The target is an archaeal thiamine-binding protein domain-containing protein.

Target sequence: MIIGEISTAPLDKGVHLHEYVKVAVSAIKNTGVKYKTSAMSTTFEAKDLDELLRVVRDAHNAIINLGSQRVYTIVKIDDRRDVDATMETKLGGL

Starting nanobody, numbered sequentially along its chain: QVQLQESGGGLVQAGGSLRLSCAASGTTYSILIMGWYRQAPGKEREFVATITSSGDKSYADSVKGRFTISRDNAKNTVYLQMNSLKPEDTAVYYCAVYVDSDDYDQYWGQGTQVTVSS

This is the structural model for those sequences.
């Protein structure tokens, strides 16, 4: 699995972002990937880069589809080609 | 299962007004966001308006100043007041809700037809 991390939010909705962030997390859930939401971001497992980028697109577009005119998204990609990584194995020994 | 009951569509002359309603039932969870989308024949579904549980409203540029979204949280009902209607507003209008639950979080209505004649 490839490990992705996403943080996404509207920039045009002031300080009350809770509902928008929850909808973006819902979009990630609806892709069927294994995910975990933390205080700053959502981490997920994708089978390949195409699935990872689809998850990112769906989360980002979920905020656009709510009427945001400026969405800021940060993505991390950890693509280990030497092992079949999981979120759990990435945390191993911590 | 959340169920959505849309009403208020119909045939109206250009420059006229309609009020759409959508009542959500079948959930005890909070409804985070309620909204309206529309689809004209041969076009993709497009965003019209949304309102959050905190009252933040968003509109498509094509409807700003003419359409007003509102919600009654006690009734889990969203409204769309459509004024100064134009023939290009002709579409099937869909209600959508986002529910704050672990199982299901997005639901769509069956749609209501709005037809604006010249």
């Amino acid at each position: 699995m490839i490990i992705g991390e996403i943080s996404t939010a509207p920039l045009d909705k002031g300080v009350h972002l809770h509902e928008y962030v929850k909808v973006a997390v819902s979009a990630i859930k609806n892709t069927g990937v294994k995910y975990k939401t933390s205080a700053m971001s959502t981490t997920f497992e994708a089978k390949d880069l195409d699935e990872l980028l689809r998850v990112v697109r769906d989360a980002h577009n979920a905020i656009i589809n709510l009427g945001s005119q400026r969405v800021y998204t940060i993505v991390k990609i950890d693509d280990r080609r030497d092992v079949d990584a999981t979120m759990e194995t990435k945390l191993g020994g911590l | 299962q959340v169920q959505l009951q849309e009403s208020g569509g119909g045939l109206v002359q250009a420059g006229g007004s309609l009020r759409l309603s959508c009542a959500a039932s079948g959930t005890t969870y909070s409804i985070l966001i309620m909204g309206w989308y529309r689809q004209a024949p041969g076009k993709e579904r497009e965003f019209v308006a949304t309102i959050t549980s905190s009252g933040d409203k968003s509109y498509a540029d094509s409807v700003k100043g003419r359409f007003t979204i509102s919600r009654d949280n006690a009734k889990n009902t969203v409204y769309l007041q459509m004024n100064s209607l134009k023939p290009e507003d002709t579409a099937v209008y869909y209600c959508a809700v986002y529910v704050d639950s672990d199982d299901y979080d997005q639901y769509w209505g069956q749609g209501t037809q709005v037809t604006v004649s010249s």

All structures and binding outcomes here come from prediction rather than measurement.

## Design 1

Is predicted binding diminished in the S58->W + Q106->N variant? Yes, greatly. The binder's S58, in CDR2, hydrogen-bonds to target K13 and rests against G67, while Q106 in CDR3 has no steady partner. The variant cannot be placed reliably on the target, perhaps because tryptophan crowds a spot suited to serine. The starting sequence remains the working design.

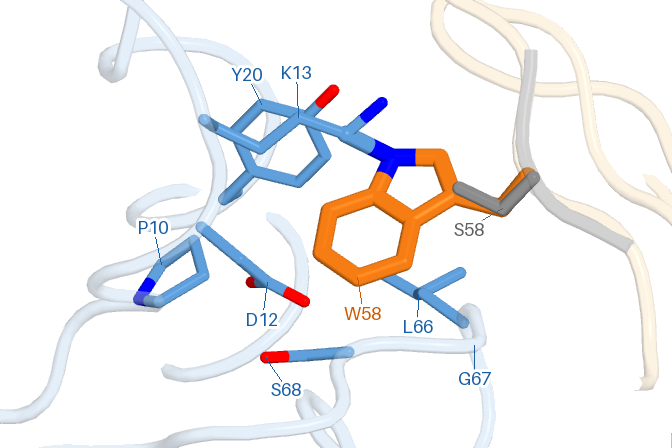
S58->W near target K13, L66 and G67, with the old side chain gray, the new one orange and target residues blue. The close-ups each come from a single predicted structure, whose polar contacts are dashed; the description keeps to bonds found in a majority of the models.

## Design 2

How does D100->Q + D105->H rate for predicted binding? Neutral, most likely. In CDR3, uncharged Q100 gives up a salt bridge to target K22, and H105 loses touch with target S26. New hydrogen bonds from CDR2 to target E19 and H16 may compensate. Neither substitution is kept.

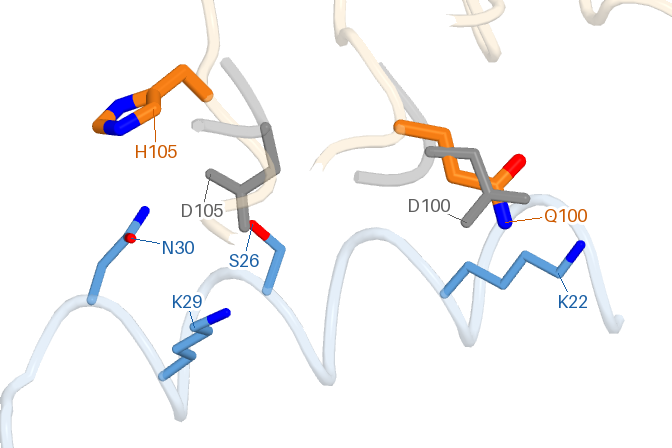
D100->Q and D105->H near target K22, S26 and K29.

## Design 3

Briefly, what is K57->A + S101->D predicted to do to binding? Improve it. The binder's K57 in CDR2 only grazes target K13, and neither new residue has a steady partner. Elsewhere, binder Y104 settles against target K22 and binder S53 gains a backbone hydrogen bond to E19, while S54 loses its bonds there. A more negative binder may suit this lysine-bearing surface, but direct contacts do not explain the gain. This becomes the working design.

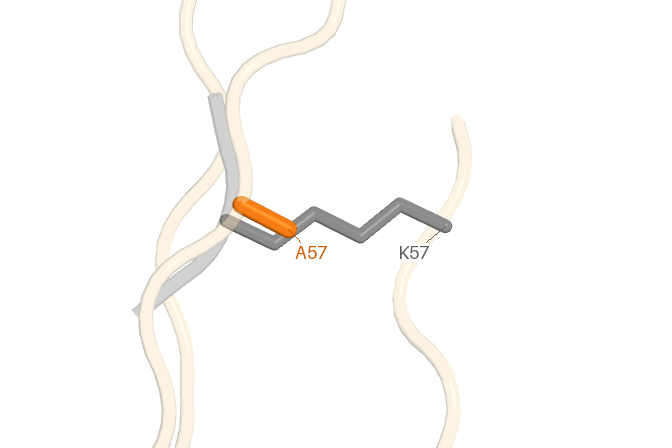
K57->A, with no target residue close enough to be drawn.

## Design 4

Is the T52->V + Y104->F variant likely to gain or lose affinity? It is predicted to lose some. Each substitution removes a hydroxyl. In CDR2, V52 keeps its contact with target Y20 and adds E19, but neighboring S53 loses its backbone bond to E19. In CDR3, F104 holds target K22 and S26 but no longer reaches V25. Either loss could matter, and the pair is dropped.

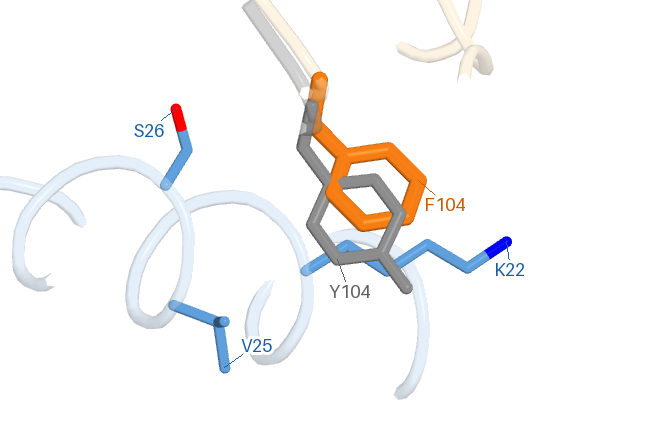
Y104->F near target K22, V25 and S26.

## Design 5

Is predicted binding diminished with I33->S + Y98->I? Yes, sharply. The binder's I33 in CDR1 nestles against target E19, Y20 and L66, whereas serine keeps only the backbone bond to E19. In CDR3, I98 still meets target V23 and adds S26. Framework residues Y37 and F47 lose their hold on target N65 to G67, so shrinking these side chains probably unseats the hydrophobic center. Design 3 stands.

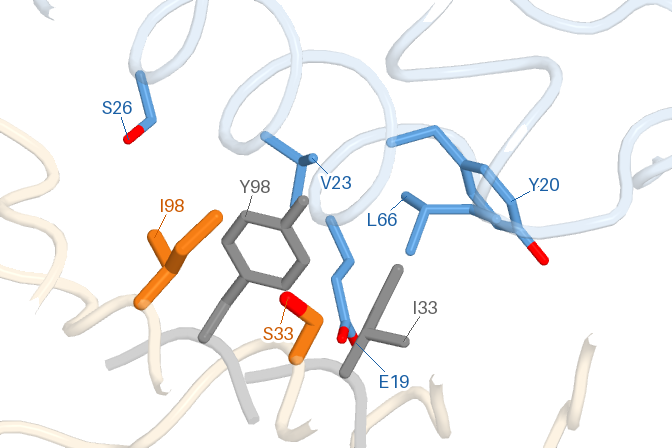
I33->S and Y98->I near target E19, Y20, V23, S26 and L66.

## Design 6

How does L32->F + S53->P rate for predicted binding? Harmful, most likely. In CDR1, F32 adds target V23 to leucine's contacts with E19 and K22. But proline has neither a hydroxyl nor a backbone NH, so position 53 in CDR2 stops hydrogen-bonding to E19, although its neighbors step in. CDR3 also loses its salt bridges to target K22 and K29, which may contribute. The working design is unchanged.

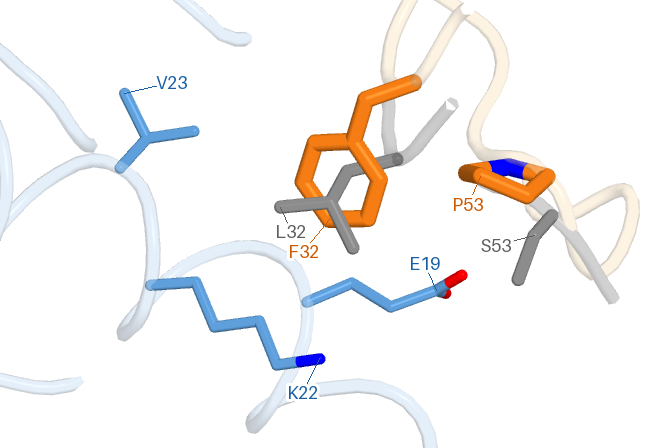
L32->F and S53->P near target E19, K22 and V23.

## Design 7

In short, what is T52->Y + Y98->T expected to do to binding? Impair it severely. No dependable complex emerges, and the pair is discarded. The binder's compact T52 fits against target Y20, and its large Y98 covers target V23. Exchanging their sizes plausibly crowds one site and leaves a gap at the other.

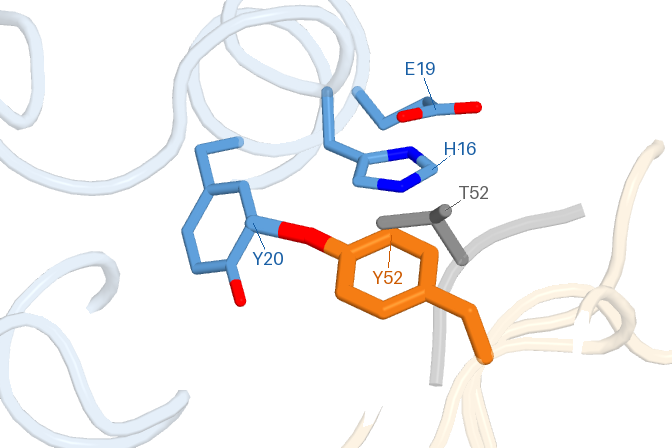
T52->Y near target H16, E19 and Y20.

## Design 8

Should Y98->W + Y104->D gain or lose affinity? The prediction is a loss. Binder W98 keeps target V23 and reaches L66, but D104 gives up tyrosine's hold on target K22, V25 and S26 and merely brushes K29. Losing that broad ring against the helix seems the likelier cause. Neither change is carried forward.

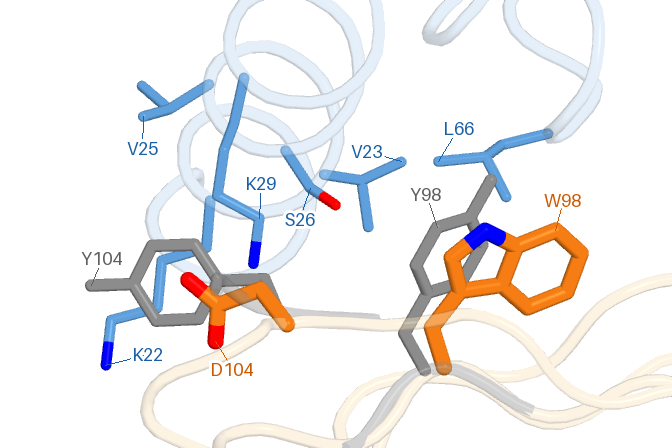
Y98->W and Y104->D near target K22, V23, V25, S26, K29 and L66.

## Design 9

Is predicted binding diminished in the Y104->F + D105->E variant? Yes, by a wide margin. Binder F104 again misses target V25. E105 keeps aspartate's charge but loses the salt bridge that the working design makes to target K29, suggesting that reach matters as well as charge. Binder S53 also loses its backbone bond to target E19. Design 3 stays.

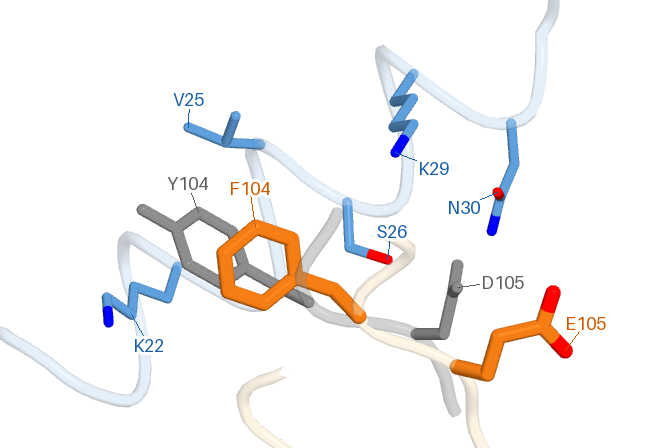
Y104->F and D105->E near target K22, V25, S26 and K29.

## Design 10

How does I33->P + D100->L rate for predicted binding? Very harmful, most likely. The binder finds no trustworthy position, and the pair is set aside. Proline may distort CDR1 where I33 meets target E19, Y20 and L66, while leucine offers target K22 neither a charge nor a hydrogen bond.

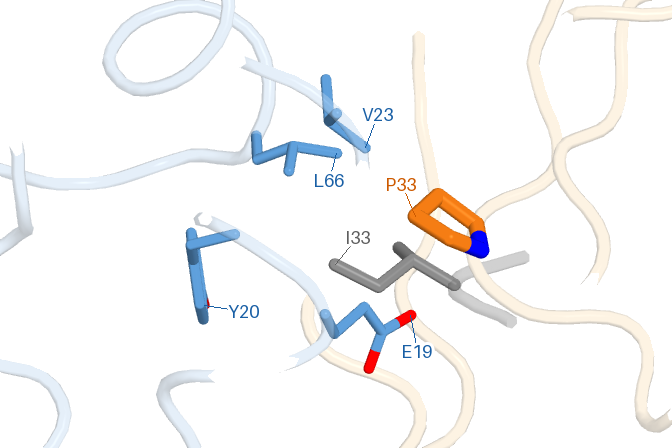
I33->P near target E19, Y20, V23 and L66.

## Design 11

Briefly, what is the predicted effect of I33->V + D100->N on binding? Essentially none. Binder V33 lets go of target E19 and Y20 but keeps L66, and N100 replaces the salt bridge to target K22 with a hydrogen bond. A branched hydrophobic residue and a polar one appear sufficient here. With no gain, design 3 is retained.

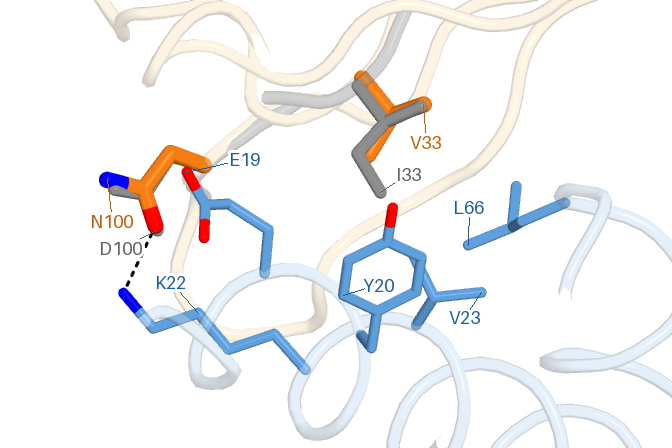
I33->V and D100->N near target E19, Y20, K22 and L66.

## Design 12

Is L32->I + Y104->H likely to gain or lose affinity? It is expected to lose. Binder I32 touches target E19 and K22 just as leucine does. The smaller, more polar H104 leaves target K22, V25 and S26 and only skims N30, which points to position 104 as the probable cause. The pair is not adopted.

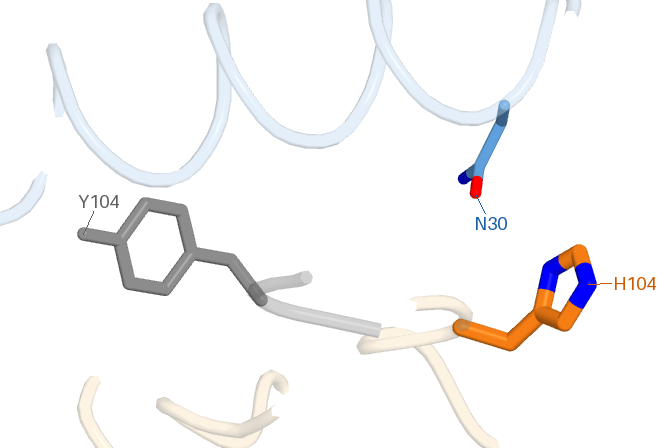
Y104->H near target N30, with the old binder laid onto the new pose.

## Design 13

Is predicted binding diminished with S53->L + D105->T? Yes, it is. Binder L53 keeps the backbone bond to target E19 but has no hydroxyl to offer, and uncharged T105 loses the salt bridge to target K29. New bonds from binder T52 and S54 to E19 apparently do not make up the difference. Design 3 remains in place.

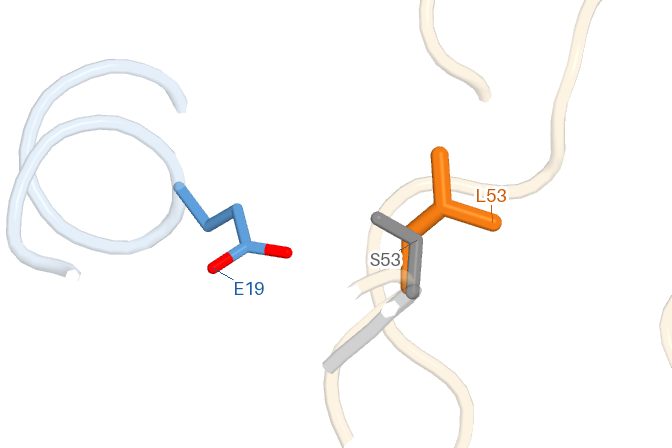
S53->L beside target E19.

## Design 14

How does S54->T + S58->Y rate for predicted binding? Harmful, most likely. In CDR2, T54 hardly meets target E19, like the serine before it. Y58 spreads over target N65, L66 and G67 but forfeits the hydrogen bond to K13. Together with design 1, this suggests that a bulky ring is a poor trade for serine here. Both changes are dropped.

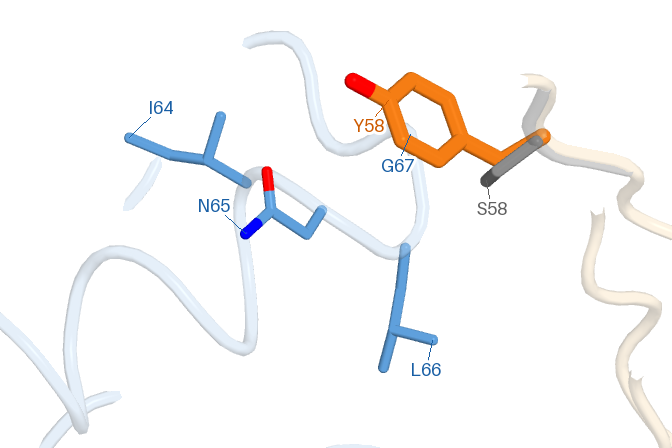
S58->Y near target N65, L66 and G67, with the old binder laid onto the new pose.

## Design 15

What should I33->Q + T52->V do to predicted binding? Impair it, and badly. No reliable binding arrangement is found, so design 3 holds. Binder V52 still allows a complex in design 4, so suspicion falls on Q33, which would put a polar amide against target Y20 and L66.

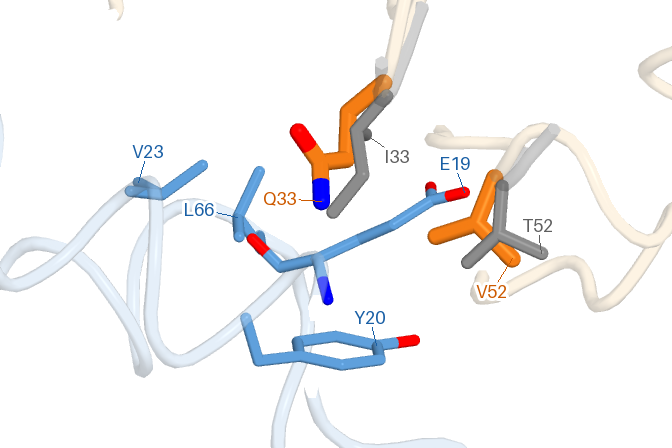
I33->Q and T52->V near target E19, Y20, V23 and L66.

## Design 16

Is L32->S + S54->G likely to gain or lose affinity? It is predicted to gain. Binder S32 exchanges leucine's nonpolar contact with target E19 and K22 for a hydrogen bond to E19, a natural match for a carboxylate. G54 gives up only a faint touch on E19 and may let CDR2 relax. Binder Y104 also shifts from target V25 onto V23 and S26. The credit cannot be divided, and both substitutions join the working design.

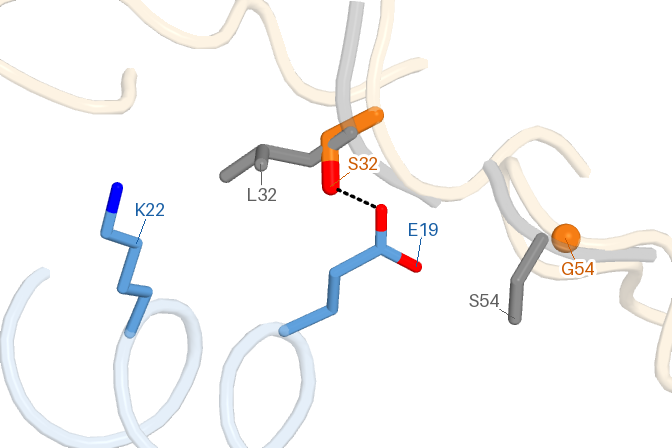
L32->S and S54->G near target E19 and K22.

## What the target favors

Design 16 is the best overall. It carries L32->S + S54->G + K57->A + S101->D and is predicted to bind far better than the start, with a confidently modelled interface.

Final sequence: QVQLQESGGGLVQAGGSLRLSCAASGTTYSISIMGWYRQAPGKEREFVATITSGGDASYADSVKGRFTISRDNAKNTVYLQMNSLKPEDTAVYYCAVYVDDDDYDQYWGQGTQVTVSS

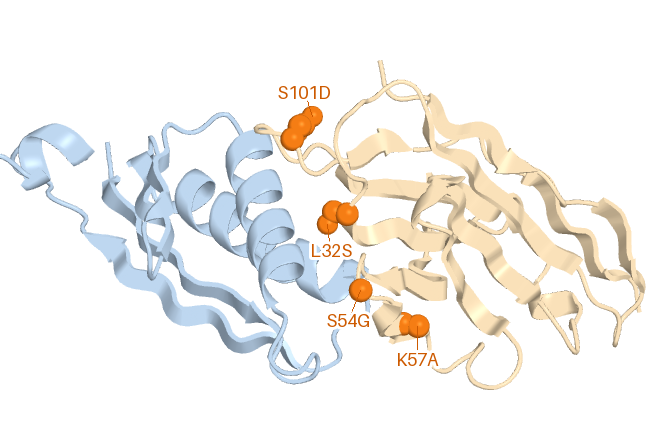
The final complex, target pale blue and binder pale orange, with side chains that differ from the start as orange spheres.

Since every substitution comes paired, the lessons for single positions are inferences. The predictions favor a hydrophobic center: isoleucine or valine at binder position 33 against target L66, compact T52 against Y20, and aromatic Y98 over V23. The binder's Y37, F47 and T50 hold the target's N65 to G67 stretch, and its Y104 lies along the helix at K22, V23 and S26.

Around that center, they favor short polar side chains: binder serines 32 and 53 for target E19, serine 58 for K13, aspartate 105 for K29, and aspartate or asparagine at 100 for K22. They disfavor polar residues at binder position 33, proline at 33 or 53, large rings at 52 or 58, smaller side chains at 98, and replacing Y104.